The site on Treponema ribosomal silencing factor RsfS mixes exposed aromatic and aliphatic side chains with charged residues and loop backbone. A nanobody must therefore cover nonpolar surface without stranding the polar groups beside it. All structures and outcomes here come from calculation, and none has been measured in an experiment.

Target sequence: MIENFDFYTPALELGKLLRDFKGENVVVLDLRDKNIWTDFFVVCTVTSAAHSAGLEKRVYEFLPEHNLEEYHTKRKSPDGDEWRLIDLGGIVVHLMSETARNFYSLEKIWFDSKNILED

Starting nanobody: QVQLAESGGGLVQAGGSLRLSCAASGRSFSDYAMGWFRQAPGKERDFVAGIRAHGGSTYYADSVKGRFTITRDNYKNTLYLQMDSLKPEDTAVYYCKGERFDWDTLELIDVWGQGTLVTVSS

Co-folded model of the target and the binder:
Amino acid sequence: MIENFDFYTPALELGKLLRDFKGENVVVLDLRDKNIWTDFFVVCTVTSAAHSAGLEKRVYEFLPEHNLEEYHTKRKSPDGDEWRLIDLGGIVVHLMSETARNFYSLEKIWFDSKNILED
Amino acid sequence: QVQLAESGGGLVQAGGSLRLSCAASGRSFSDYAMGWFRQAPGKERDFVAGIRAHGGSTYYADSVKGRFTITRDNYKNTLYLQMDSLKPEDTAVYYCKGERFDWDTLELIDVWGQGTLVTVSS
């Protein structure tokens, strides 16, 4: 268990942030007992490329306030405008069109993970 | 792809210290989250410590917290486990593990080393 940095609280706050800025069907998946690679997925449906870009901007503004940094991966956009991700190490944020979200089914890959974001 | 080889195991007295190394060969070591697991005879392989691919975040099993320290050197492609205040119950084969997520197949990819034996005598 990591005691020096808490990814749980910022993952929940990111989920609420995306919801507040009209991200649809926002979930925060707890993956801590499934792997050593990451702790949380924050998954959000976006309605357009512009909506995705707007939410992405809000995420970047959130990072310094919470001592988070983006890890630059080779695959920031696994599916162009349909799916963008922001890798924060212990949190990976996914901004996906409804089509991509249904097609790739990230929640089904770890089907027994809990969504920890309330109402 | 990455291949992993552990070293540094051996016999040590209770209260002593030991440093394990895990050398990675191949490319993209920095893309892997890394961890140490251990397996005592007749038991399942248990998590010991982990370190993220980036950001330096570390985490530990409760049984080793405060005694073990995981670090990595991406320049040398090497993972370390510093084990202090060793107890007989730390006796196990210690395994190095790497994990990365494959965004093309949407699968978690893992690799394991072959293990190094640590024996802690009382």
């Amino acid at each position: 268990m990591i005691e020096n940095f808490d990814f749980y609280t910022p993952a929940l706050e990111l989920g609420k942030l995306l919801r507040d800025f009209k991200g649809e069907n926002v979930v925060v998946l707890d993956l801590r007992d499934k792997n050593i690679w990451t702790d949380f997925f924050v998954v959000c449906t976006v309605t357009s490329a512009a909506h995705s870009a707007g939410l992405e901007k809000r995420v970047y503004e959130f990072l310094p306030e919470h001592n988070l940094e983006e890890y630059h991966t080779k695959r920031k956009s696994p599916d162009g405008d349909e799916w963008r991700l922001i890798d924060l190490g212990g949190i990976v944020v996914h901004l996906m069109s409804e089509t991509a979200r249904n097609f790739y089914s990230l929640e089904k890959i770890w089907f027994d993970s809990k969504n920890i974001l309330e109402d | 792809q990455v291949q992993l080889a552990e070293s540094g195991g051996g016999l040590v007295q209770a209260g002593g210290s030991l440093r394990l190394s895990c050398a990675a060969s191949g490319r993209s070591f920095s893309d892997y989250a890394m961890g140490w697991f251990r397996q005592a005879p007749g038991k399942e392989r248990d998590f010991v410590a982990g370190i993220r691919a980036h950001g330096g975040s570390t985490y530990y099993a409760d049984s080793v917290k405060g005694r073990f320290t995981i670090t990595r050197d991406n320049y040398k492609n090497t993972l370390y486990l510093q084990m202090d205040s060793l107890k007989p119950e730390d006796t196990a084969v210690y395994y190095c593990k790497g994990e990365r997520f494959d965004w093309d197949t949407l699968e978690l990819i893992d690799v394991w080393g072959q293990g190094t034996l640590v024996t802690v005598s009382s």

Residues are numbered sequentially along each chain, not by an antibody convention. Every mutation is in the nanobody, and each mutant is built on and compared with the running best.

The first mutant changes aspartate 31 to tyrosine, glutamate 99 to valine, arginine 100 to lysine and aspartate 104 to glutamate. Asp31 and Arg100 graze the target, Glu99 hydrogen-bonds to the backbone of target Ile36 and Trp37, and Asp104 forms a salt bridge with target Arg75. Computed binding falls sharply, and no reliable pose emerges. Valine cannot make those hydrogen bonds, which may contribute.

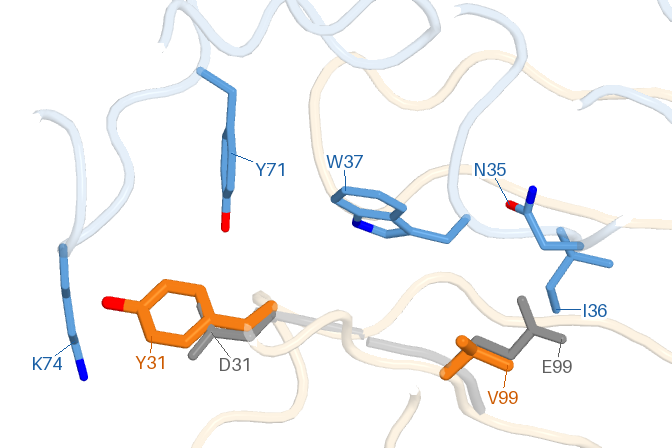
Glutamate 99 to valine and aspartate 31 to tyrosine, overlaid on the earlier pose near target Ile36, Trp37 and Tyr71, with old side chains gray, new ones orange and target residues blue. Each close-up shows one of several predicted models, with close polar atoms joined by dashes; only those that persist from model to model count as bonds in the text.

Next come alanine 33 to serine in CDR1 and leucine 106 to isoleucine in CDR3. Ala33 rests on target Ile36 and Trp37, and Leu106 on target Trp83, Tyr104 and Ile109. The calculation favors the pair, which is carried forward. Ser33 retains Trp37 and Ile106 keeps the same partners, so these contacts do not explain the gain.

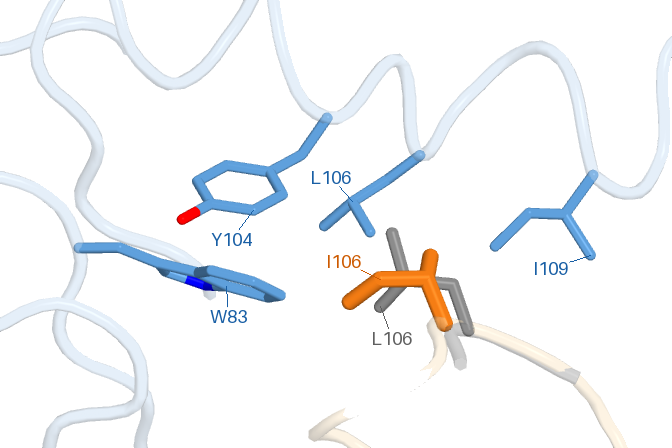
Leucine 106 to isoleucine, beside target Trp83, Tyr104 and Ile109.

Histidine 54 to tyrosine is paired with leucine 108 to phenylalanine. His54 touches target Tyr71 and hydrogen-bonds to target Asp87, while Leu108 lies against target Trp37 and Trp110. A large predicted loss follows, with no dependable pose. Either larger ring could crowd its site.

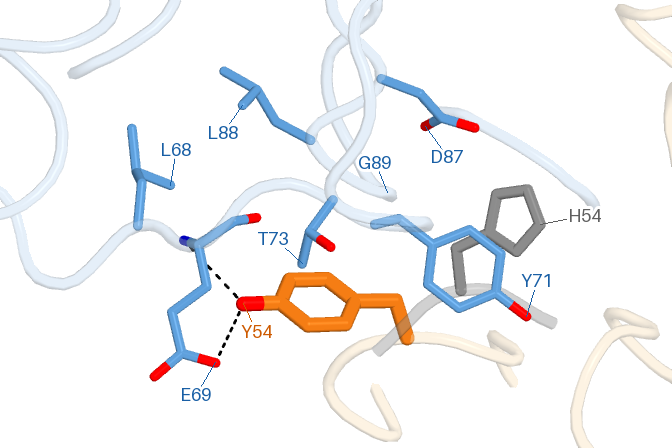
Histidine 54 to tyrosine, near target Tyr71 and Asp87.

Glycine 35 to lysine accompanies aspartate 104 to glutamate. Gly35 brushes target Ile36, and Asp104 pairs with target Arg75. The mutant is strongly disfavored and cannot be placed with certainty. Glutamate preserves the charge, so a long lysine in glycine's small space is the likelier, though unproven, cause.

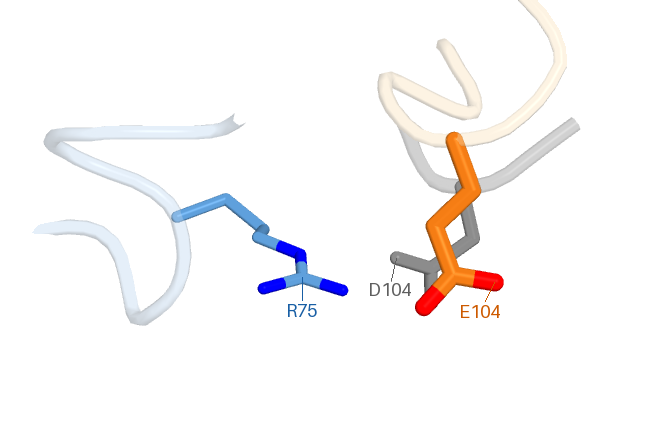
Aspartate 104 to glutamate, overlaid on the earlier pose beside target Arg75.

Serine 57 to phenylalanine alters a CDR2 residue that only skims target Phe7. Computed binding goes up, and this becomes the running best. Phe57 lies against target Ile2, Phe5, Phe7 and Tyr71, and nanobody Gly56 and Thr58 gain backbone hydrogen bonds to Ile2. The ring probably fills a hydrophobic patch beyond serine's reach and steadies the target's N-terminus.

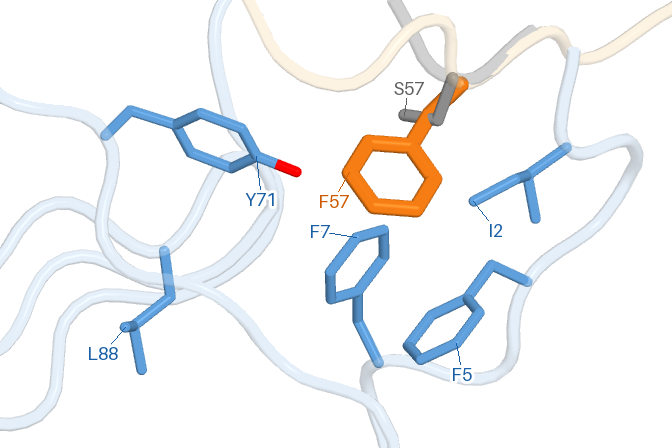
Serine 57 to phenylalanine, among target Ile2, Phe5, Phe7 and Tyr71.

Another mutant combines glycine 35 to threonine, arginine 52 to aspartate, histidine 54 to lysine and phenylalanine 101 to leucine. Gly35 borders target Ile36, Arg52 forms a salt bridge with target Asp39, His54 touches target Tyr71, and Phe101 contacts target Trp37, Ile109 and Trp110. Predicted binding drops steeply, leaving the pose unresolved. Repulsion between Asp52 and Asp39 is one possible cause.

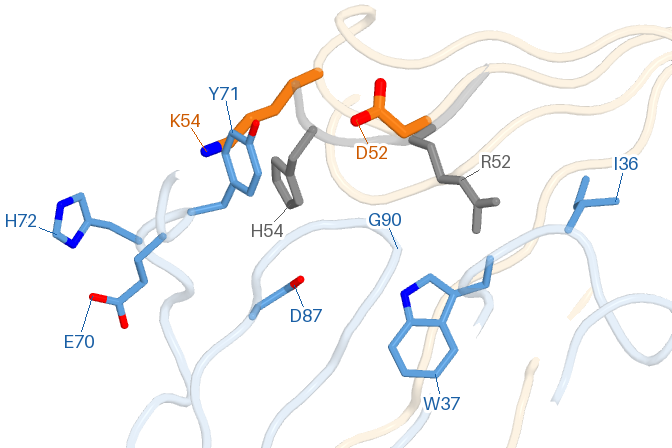
Arginine 52 to aspartate and histidine 54 to lysine, overlaid on the earlier pose near target Trp37, Tyr71 and Asp87.

Alanine 53 to serine and histidine 54 to valine change neighbors in CDR2, where Ala53 has no lasting contact and His54 meets target Tyr71. The result is a predicted gain, and both are kept. Ser53 stays clear of the target, while Val54 touches Tyr71 and target His72. A compact nonpolar group may fit better here, offsetting the disappearance of nanobody Asp104's salt bridge.

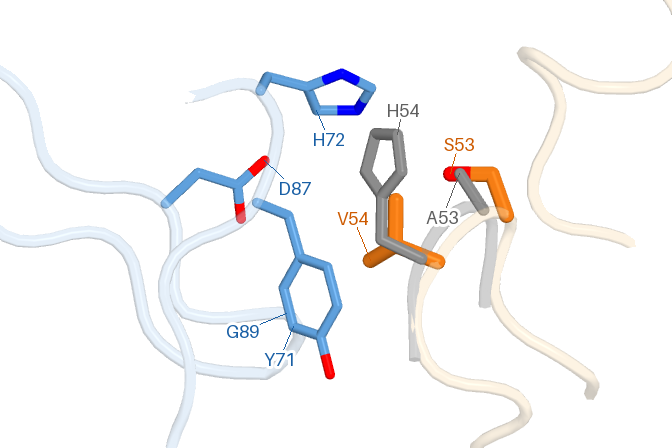
Histidine 54 to valine and alanine 53 to serine, near target Tyr71 and His72.

The next mutant carries arginine 52 to leucine, arginine 100 to threonine, tryptophan 103 to tyrosine and aspartate 110 to proline. Arg52 pairs with target Asp39, Trp103 covers a patch including target Trp37, Trp83, Leu85 and His94, and the other two make no persistent contact. Computed binding rises, and all four are retained. Tyr103 holds those partners, Leu52 meets target Gly89, Thr100 makes only glancing contact and Pro110 none. Nanobody Asp31 gains a salt bridge with target Arg75, and nanobody Ser33 a hydrogen bond to the Trp37 backbone. These may compensate for the lost Asp39 pairing, but no single mutation can be credited.

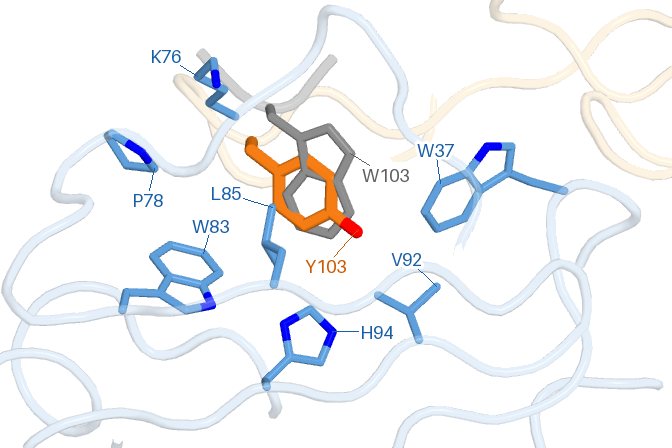
Tryptophan 103 to tyrosine, beside target Trp37, Trp83, Leu85 and His94.

Phenylalanine 57 to leucine is combined with phenylalanine 101 to tyrosine. Phe57 occupies the target's N-terminal patch, and Phe101 lies among target Trp37, Leu106, Ile109 and Trp110. The calculation heavily disfavors this mutant and finds no convincing pose. Leucine may underfill the first site, or the hydroxyl may be unwelcome in the second.

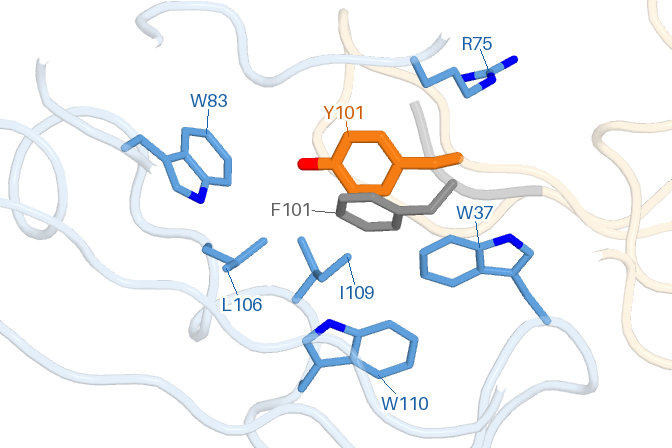
Phenylalanine 101 to tyrosine, overlaid on the earlier pose among target Trp37, Leu106, Ile109 and Trp110.

Serine 33 to phenylalanine comes with phenylalanine 57 to methionine. Ser33 hydrogen-bonds to the backbone of target Trp37, and Phe57 adjoins target Phe5 and Phe7. The predicted loss is large, and the pose uncertain. Bulk replacing a hydroxyl at 33 could be responsible, as could the missing ring at 57.

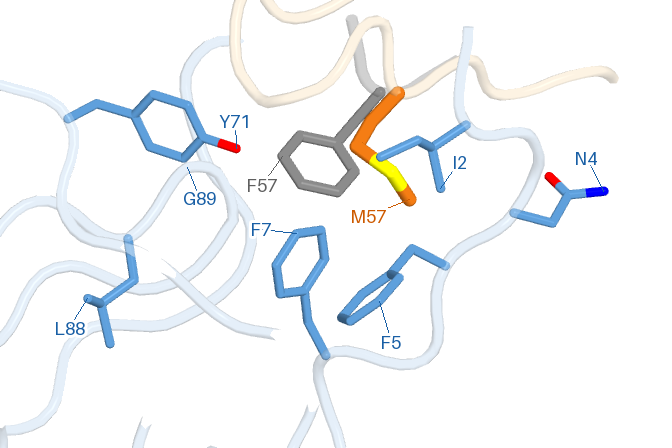
Phenylalanine 57 to methionine, overlaid on the earlier pose near target Ile2, Phe5 and Phe7.

Tyrosine 103 to serine acts alone on the residue covering target Trp37, Trp83, Leu85 and His94. Computed binding goes far down, and no trustworthy pose remains. Since tryptophan and tyrosine both serve here, the patch probably needs a large ring, for which a hydroxyl is no substitute.

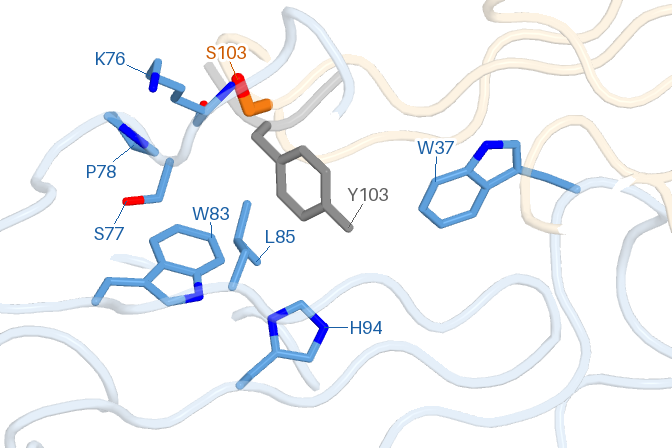
Tyrosine 103 to serine, overlaid on the earlier pose near target Trp37, Trp83, Leu85 and His94.

Phenylalanine 57 to arginine and phenylalanine 101 to leucine replace the rings touching target Phe7 and Trp110, respectively. The pair is strongly disfavored by the calculation, with no settled pose. Charge in one nonpolar patch and reduced coverage of the other are both plausible costs.

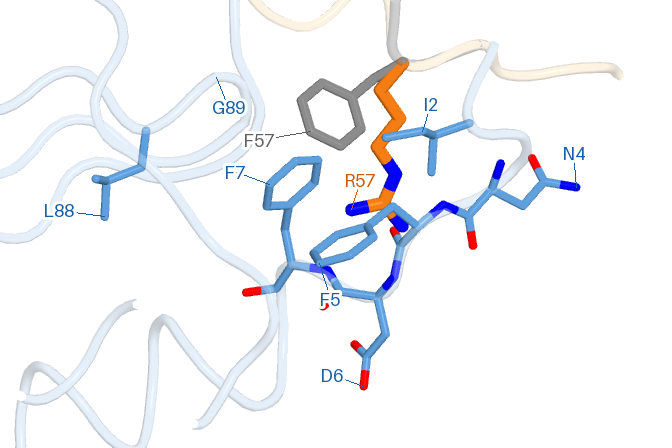
Phenylalanine 57 to arginine, overlaid on the earlier pose near target Ile2, Phe5 and Phe7.

A further mutant joins glycine 35 to phenylalanine, glycine 56 to glutamate, phenylalanine 57 to tyrosine and isoleucine 106 to methionine. Gly35 skims target Ile36, Gly56 and Phe57 engage the target's N-terminus, and Ile106 touches target Trp83 and Leu106. Predicted binding declines severely, and placement is unreliable. Either glycine may lack room for a large side chain.

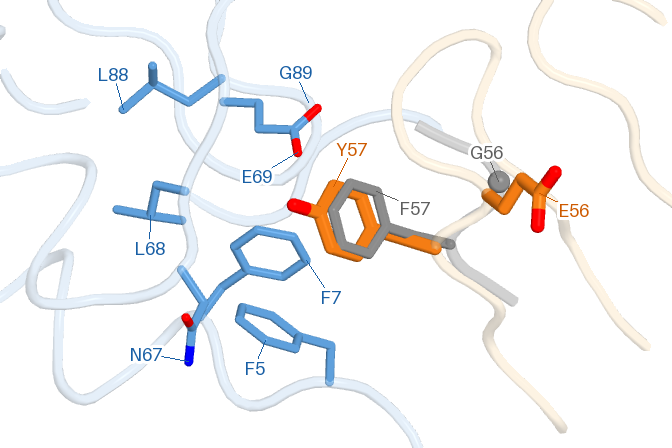
Phenylalanine 57 to tyrosine and glycine 56 to glutamate, near target Phe5 and Phe7.

Glycine 35 to aspartate, leucine 52 to proline, valine 54 to alanine and phenylalanine 101 to tyrosine are made together. The old residues lie by target Ile36, Gly89, Tyr71 and Trp110, respectively. A steep predicted loss results, without a credible pose. Buried charge or a proline-distorted CDR2 could explain it.

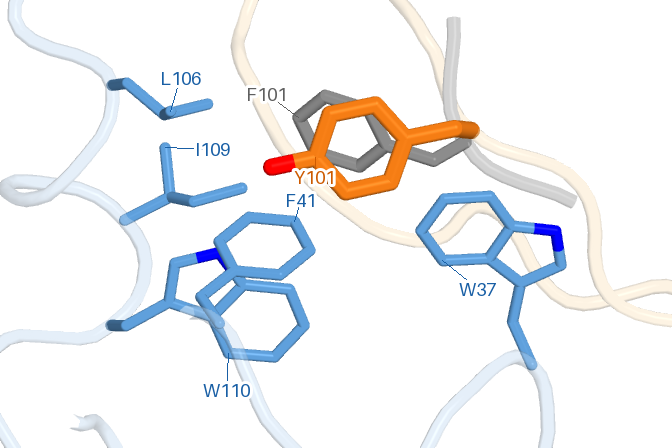
Phenylalanine 101 to tyrosine, overlaid on the earlier pose near target Trp37, Phe41 and Trp110.

Phenylalanine 57 to tyrosine is paired with glutamate 107 to arginine. Phe57 contacts target Ile2, Phe5, Phe7 and Tyr71, while Glu107 has no regular partner. Computed binding is essentially unchanged, so the running best stands. Tyr57 keeps the packing and adds a hydrogen bond to Tyr71, Arg107 grazes target Ile109, and nanobody Asp31 loses its salt bridge. Tyrosine thus seems tolerated at 57, suggesting that its earlier companions caused that mutant's loss.

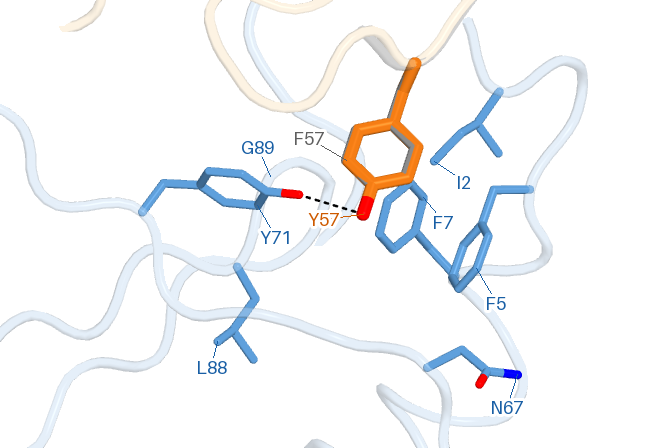
Phenylalanine 57 to tyrosine, among target Ile2, Phe5, Phe7 and Tyr71.

The best design overall has a confidently modelled interface and far better predicted binding than the start. It carries Ser33, Leu52, Ser53, Val54, Phe57, Thr100, Tyr103, Ile106 and Pro110.

Final nanobody: QVQLAESGGGLVQAGGSLRLSCAASGRSFSDYSMGWFRQAPGKERDFVAGILSVGGFTYYADSVKGRFTITRDNYKNTLYLQMDSLKPEDTAVYYCKGETFDYDTIELIPVWGQGTLVTVSS

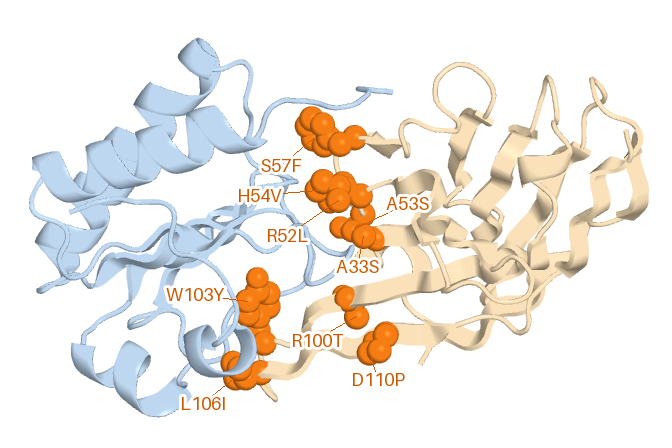
The final complex, with the target pale blue, the nanobody pale orange and side chains that differ from the start as orange spheres.

The predictions favor aromatic rings on this target's nonpolar patches. The clearest cases are phenylalanine or tyrosine at nanobody position 57, against target Ile2, Phe5, Phe7 and Tyr71, and tyrosine or tryptophan at 103, against target Trp37, Trp83, Leu85 and His94. Nanobody Phe101 covers target Trp37 and Trp110, supported by aliphatic residues at 54, 106 and 108. Polar anchoring comes from nanobody Ser33 and Glu99 to the target's Ile36–Trp37 backbone, Gly56 and Thr58 to its N-terminus, and Asp31 to its Arg75. The calculations argue against shrinking position 103 to serine. Less firmly, because these mutations always have companions, they disfavor losing the ring at 57, replacing Phe101 or adding a side chain at Gly35.